The binder, a nanobody, covers a surface made mostly of β-strands on the purine-binding chemotaxis protein CheW from Soehngenia longivitae, where nonpolar side chains lie among polar and charged ones.

Target sequence: MVQVIVFSLNNKLFAIPTNKVSEITKSVASIKVPNAPYWVEGLINLRGNVVTLLNLSKILSIDDGLCYNSIIILNYEDDLLGLLVDNVEQVLDIKEERIQILKKEDNQNIMGIIDIDNNIINVLDIEKLIGQIENKA

Starting binder: QVQLAESGGGLVQPGGSLRLSCSASGGSSVILTWGWYRQAPGKQRELVASIKVIGGGETNYADSVKGRFTISRDNVEKRVYLEMNNLKPEDTAVYYCNAEDIDGEYWGQGTQVTVSS

Numbering is sequential along each chain, without an antibody scheme. Initially, the binder's three variable loops, CDR1 to CDR3, converge on target Ile24, with further contacts to target residues including Gln3, Lys26 and Gln90. Each mutant is made from and compared with the baseline, the best design so far. All structures and shifts in binding described here are computed predictions rather than measurements.

## Mutant 1

Problem: Binder Gly56 in CDR2 and Glu100 and Asp101 in CDR3 have no steady target contacts. What does G56S/E100K/D101T do?

Solution: It is predicted to be deleterious and is dropped. No reliable binding pose emerges, so contacts cannot explain the loss.

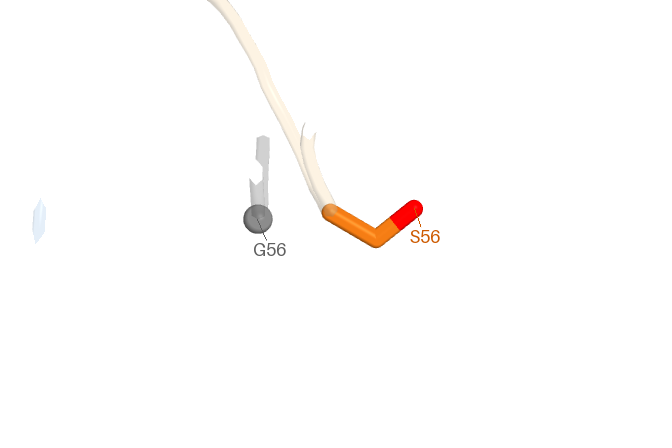
G56S has no target residue near enough to draw; close-ups show old side chains in gray, new ones in orange and target residues in blue. These views use one predicted model apiece and draw its polar contacts as dashes; the text counts only contacts that most of the models share.

## Mutant 2

Problem: Binder Val30 in CDR1 touches target Gln90. In CDR2, Val53 touches target Val91, and both Val53 and Gly55 make backbone hydrogen bonds to target Gln3. How does V30K/V53M/G55L fare?

Solution: It scores far below the baseline, which stays. The binder cannot be placed with confidence, and no single change can be blamed.

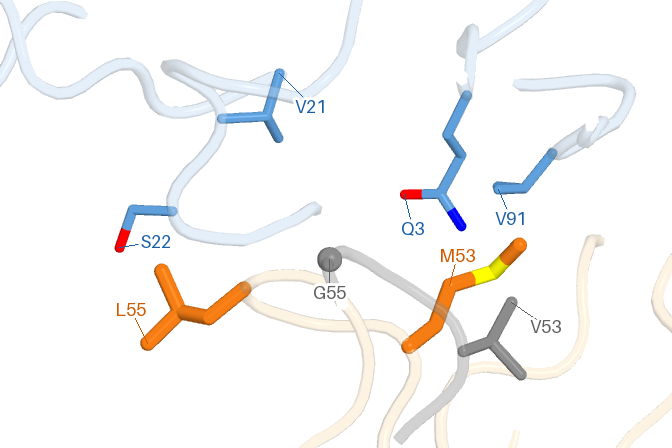
G55L and V53M, laid onto the baseline pose, with target Gln3, Val21, Ser22 and Val91.

## Mutant 3

Problem: Binder Ile102 in CDR3 rests against target Ile24, Thr25 and Lys26. What follows from I102M?

Solution: Predicted binding is essentially unchanged, and isoleucine stays. Methionine touches the same residues, suggesting that either nonpolar chain serves about equally, although binder Ile54 loses contact with target Val21.

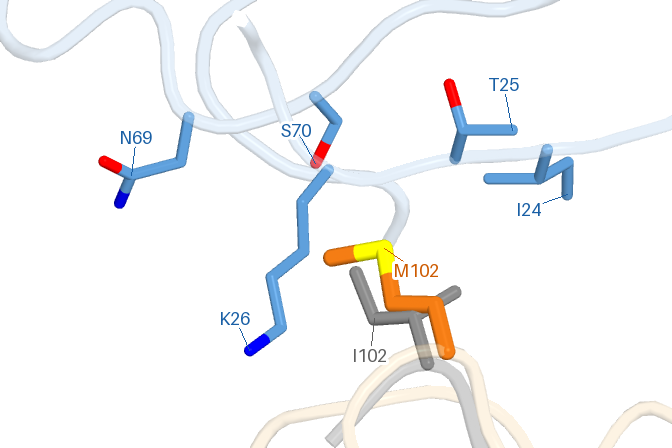
I102M beside target Ile24, Thr25 and Lys26.

## Mutant 4

Problem: Binder Leu32 in CDR1 touches target Ile24, Asp101 has no steady partner, and Ile102 lies along target Ile24 to Lys26. What is the effect of L32F/D101N/I102Q?

Solution: Predicted binding is improved, and this becomes the baseline. In a shifted pose, Phe32 covers target Ile24, Thr25 and Val88, while Asn101 grazes target Lys26. Gln102 lies against target Asn69 and Asn87 and hydrogen-bonds to Ser70, Asn87 and the Val88 backbone. Binder Lys52 gains a salt bridge to target Glu23, though it also nears the like-charged target Arg47. Broader packing and new hydrogen bonds plausibly help, but this mutant cannot separate their contributions.

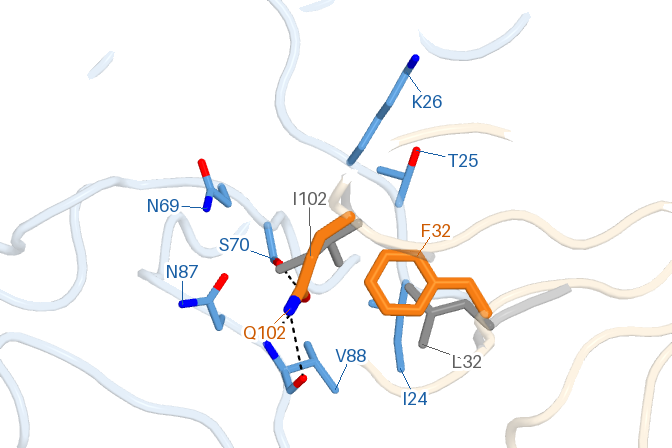
I102Q and L32F, with the old binder laid onto the new pose, near target Ile24, Thr25, Ser70, Asn87 and Val88.

## Mutant 5

Problem: Binder Ile54 in CDR2 now contacts target Val21, Ser22, Glu23, Ile24 and Val91. How does I54Q compare?

Solution: It scores below the baseline and is set aside. Gln54 keeps only Ser22, and binder Gly55 trades its bond to target Gln3 for one to the Thr18 backbone. A long polar side chain probably suits this partly nonpolar patch poorly.

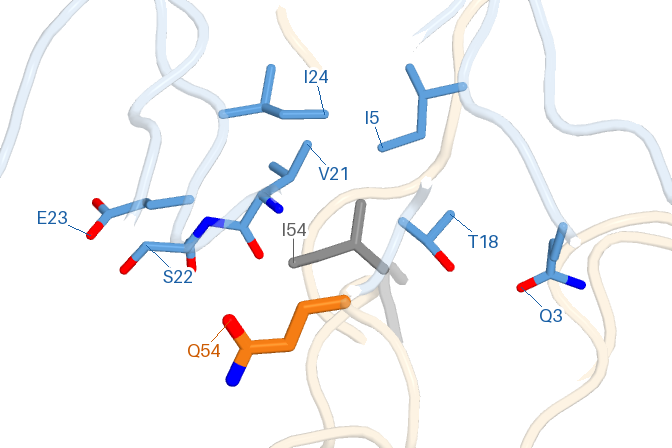
I54Q with target Thr18, Val21, Ser22, Glu23 and Ile24.

## Mutant 6

Problem: Binder Phe32 covers target Ile24, Thr25 and Val88, Gly56 has no steady contact, and Gln102 bonds to target Ser70, Asn87 and Val88. What happens with F32L/G56D/Q102I?

Solution: Predicted binding is reduced, so the baseline holds. The pose shifts: Leu32 reaches only target Ile24, Asp56 finds no partner, and Ile102 lies on target Ile24 to Lys26 and Ser70. Binder Lys52 loses its salt bridge. Restoring the original residues at 32 and 102 probably explains the loss, though Asp56 may contribute.

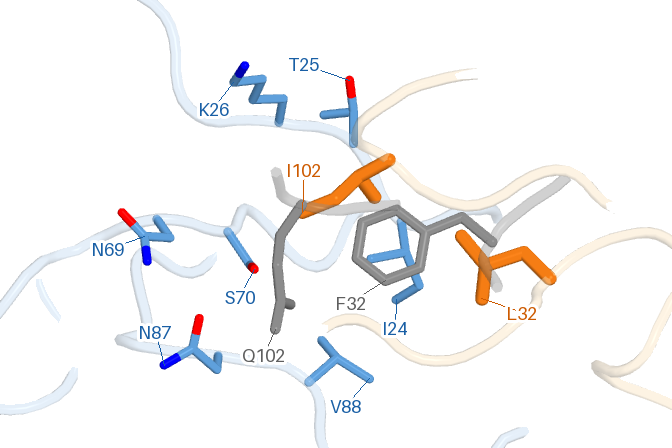
Q102I and F32L with target Ile24, Thr25, Lys26, Ser70, Asn87 and Val88.

## Mutant 7

Problem: Binder Gln102 sits among target Asn69, Ser70, Asn87 and Val88. What does Q102L do alone?

Solution: It is predicted to be strongly deleterious, and glutamine stays. The pose shifts, placing Leu102 on target Ile24 to Lys26. Binder Asp103 gains a salt bridge to target Lys26, while binder Lys52 loses its own to target Glu23. The likely cause is that leucine cannot replace the amide's hydrogen bonds.

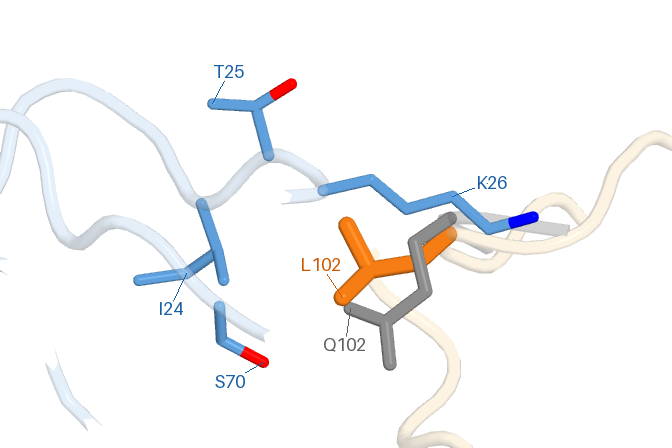
Q102L, with the old binder laid onto the new pose, beside target Ile24, Thr25, Lys26 and Ser70.

## Mutant 8

Problem: Binder Val30 now touches target Val88 and Val91, the Gly55 backbone bonds to target Gln3, and Asp103 in CDR3 grazes target Asn69. Where does V30T/G55P/D103G land?

Solution: It scores far below the baseline and is discarded. No dependable pose is found. Proline might disturb the backbone bond at 55, but its effect is not isolated.

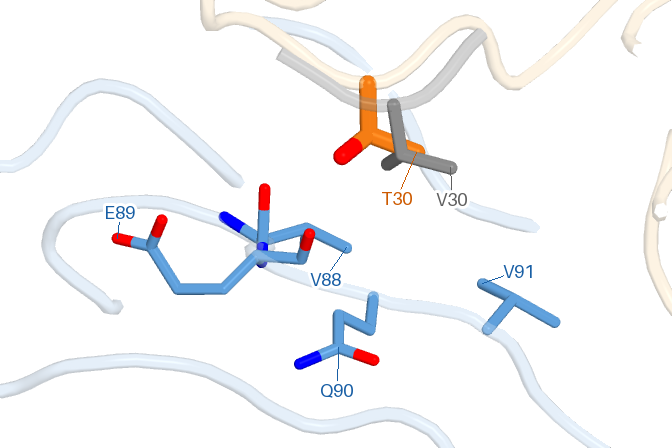
V30T, laid onto the baseline pose, with target Val88, Glu89, Gln90 and Val91.

## Mutant 9

Problem: Binder Val30 rests on target Val88 and Val91. What is expected from V30P?

Solution: The change is predicted to be beneficial and joins the baseline. Pro30 lies along target Val88, Glu89 and Gln90, and binder Gln102 adds packing against target Val88. The ring may fit this strand more closely while stiffening CDR1.

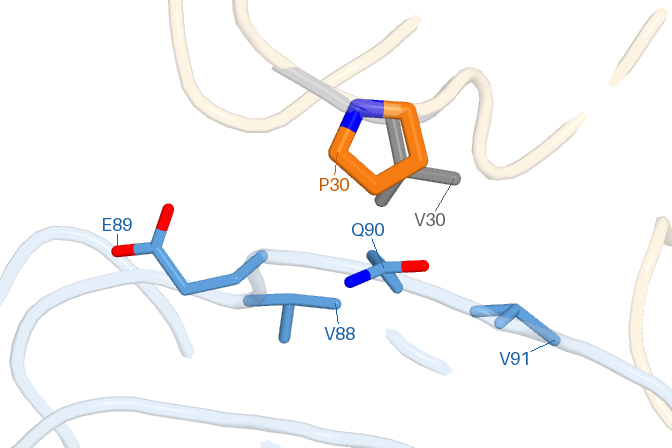
V30P beside target Val88, Glu89, Gln90 and Val91.

## Mutant 10

Problem: With Pro30 in place, binder Gln102 contacts target Asn69, Ser70, Asn87 and Val88. How does Q102L behave here?

Solution: Predicted binding is greatly reduced, and the baseline stands. Leu102 again settles on target Ile24 to Lys26 in a shifted pose, and binder Lys52 loses its salt bridge. Pro30 apparently cannot make up for the missing hydrogen bonds.

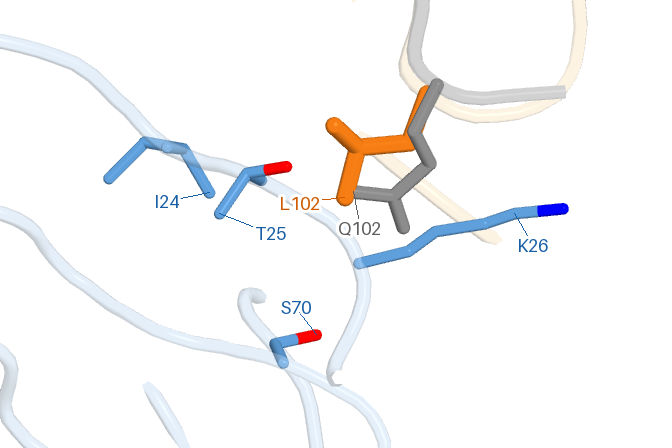
Q102L near target Ile24, Thr25, Lys26 and Ser70, with the old binder laid onto the new pose.

## Mutant 11

Problem: Binder Phe32 touches target Ile24, Thr25 and Val88, Gly55 bonds to target Gln3, and Glu58 in CDR2 has no steady contact. What results from F32D/G55Y/E58L?

Solution: The combination is predicted to be strongly deleterious and is not kept. The binder adopts a different pose, with Asp32 at target Gln100 and Leu102, Tyr55 against target residues including Phe14, Leu60 and Ile62, and Leu58 brushing target Gln108. A charge at 32 may disfavor the original nonpolar site, though the other changes could also matter.

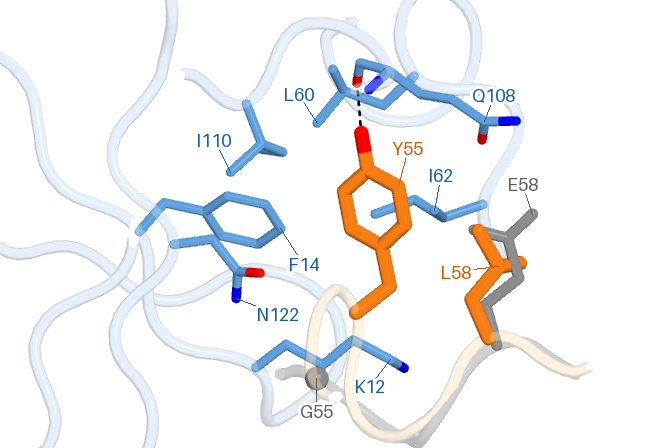
G55Y and E58L, with the old binder laid onto the new pose, near target Phe14, Leu60, Ile62 and Gln108.

## Mutant 12

Problem: The ring of binder Phe32 spans target Ile24, Thr25 and Val88. What does F32L do by itself?

Solution: It scores far below the baseline, so phenylalanine stays. Leu32 touches only Ile24, and the salt bridge from binder Lys52 to target Glu23 disappears. Being nonpolar seems insufficient here; the ring's breadth probably matters too.

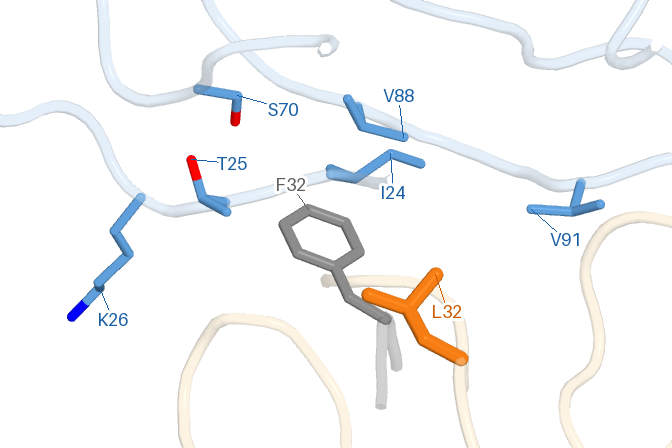
F32L with target Ile24, Thr25, Val88 and Val91.

## Mutant 13

Problem: Binder Ile54 lies along target Val21 to Ile24. How does I54T fare?

Solution: It is predicted to be roughly neutral, and isoleucine is retained. Thr54 keeps target Val21 and Ile24. Threonine branches near the backbone as isoleucine does, which may preserve packing that glutamine loses.

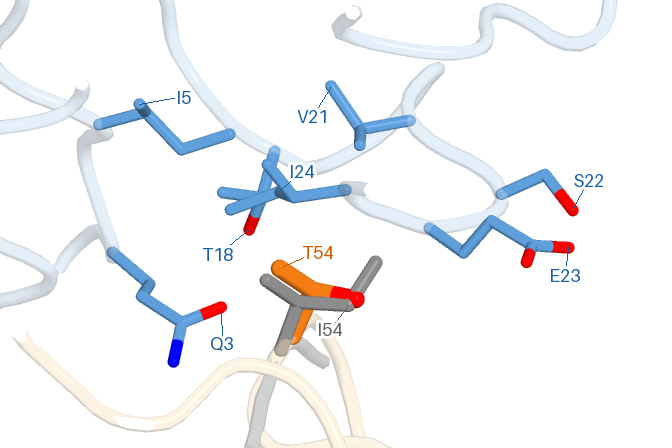
I54T beside target Val21, Ser22, Glu23 and Ile24.

## Mutant 14

Problem: Binder Phe32 and Ile54 both touch target Ile24 and its neighbors, while Gly55 bonds to target Gln3. What is the effect of F32S/I54V/G55R?

Solution: Predicted binding is sharply reduced, and the baseline remains. The pose is too uncertain to yield contacts. Loss of the ring is a plausible cause given mutant 12, but the changes cannot be judged individually here.

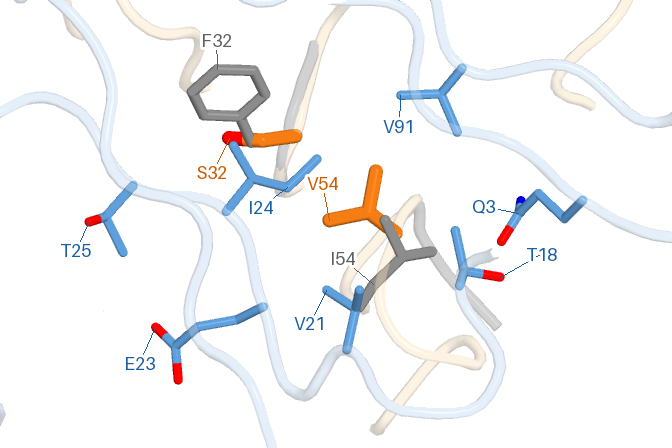
I54V and F32S, laid onto the baseline pose, with target Val21, Glu23, Ile24 and Thr25.

## Mutant 15

Problem: Binder Phe32 covers target Ile24, Thr25 and Val88, Glu58 lacks a steady partner, and Asn101 grazes target Lys26. How does F32T/E58D/N101M compare?

Solution: This mutant scores far below the baseline and is dropped. It yields no trustworthy pose. Since positions 58 and 101 have little contact to lose, the small polar residue at 32 is the likeliest cause.

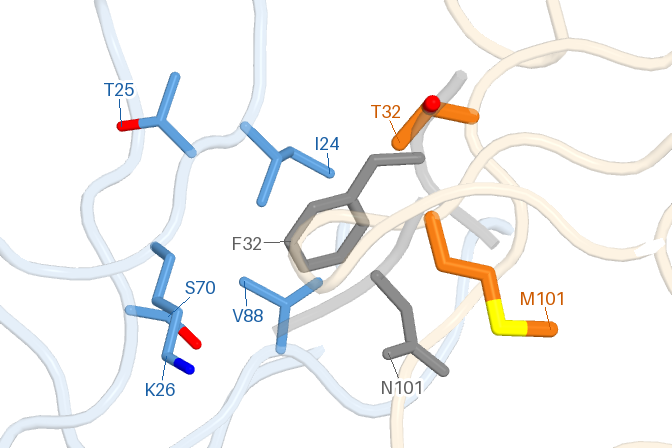
F32T and N101M with target Ile24, Thr25, Lys26, Ser70 and Val88.

## Mutant 16

Problem: Binder Gly55 meets target Gln3 through a backbone hydrogen bond. What does G55R do alone?

Solution: Predicted binding is improved, and the change is kept. Arg55 preserves the backbone bond, rests against target Gln3 and forms a salt bridge with target Asp93. Binder Ile54 gains target Ile5 and Thr18, while binder Val53 loses target Val91. The new charge pair probably helps, and arginine now seems an unlikely cause of the loss in mutant 14.

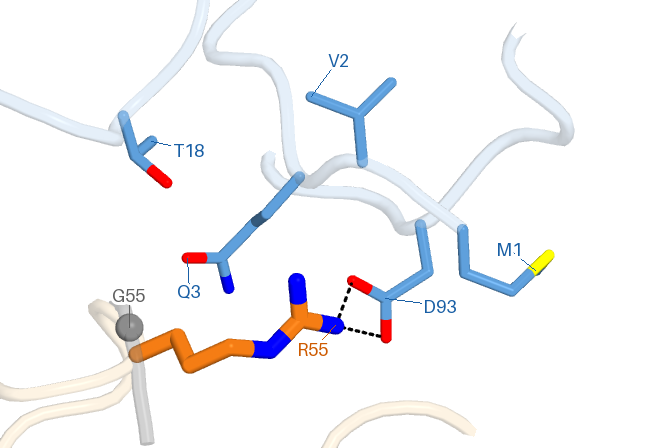
G55R with target Met1, Val2, Gln3, Thr18 and Asp93.

## What the target wants

The best design is mutant 16, which carries V30P/L32F/G55R/D101N/I102Q. It scores far above the starting binder, and its interface is predicted with confidence.

Final binder: QVQLAESGGGLVQPGGSLRLSCSASGGSSPIFTWGWYRQAPGKQRELVASIKVIRGGETNYADSVKGRFTISRDNVEKRVYLEMNNLKPEDTAVYYCNAENQDGEYWGQGTQVTVSS

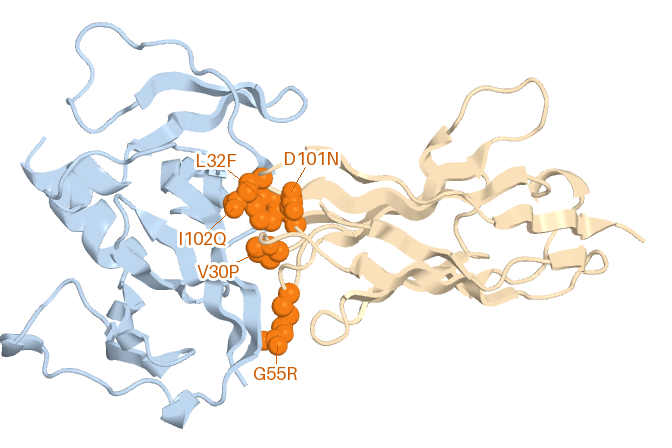
The final complex, with the target in pale blue, the binder in pale orange and side chains that differ from the start as orange spheres.

The predictions favor nonpolar packing around target Ile24 and Val88, supported by matched polar contacts. In CDR1, that means a broad aromatic ring at 32 and proline at 30. In CDR3, they favor glutamine at 102, hydrogen-bonded to target Ser70, Asn87 and the Val88 backbone. Binder Asn101 is carried along without separate evidence of benefit.

In CDR2, they favor a branched residue at 54, isoleucine or threonine, and arginine at 55 to reach target Asp93, with the backbone bonds from 53 and 55 to target Gln3 intact. The salt bridge from binder Lys52 to target Glu23 accompanies the better designs, although position 52 is never varied.

The predictions argue against leucine at 32 or 102 and glutamine at 54. Small polar or acidic residues at 32 also look best avoided, though they appear only alongside other changes.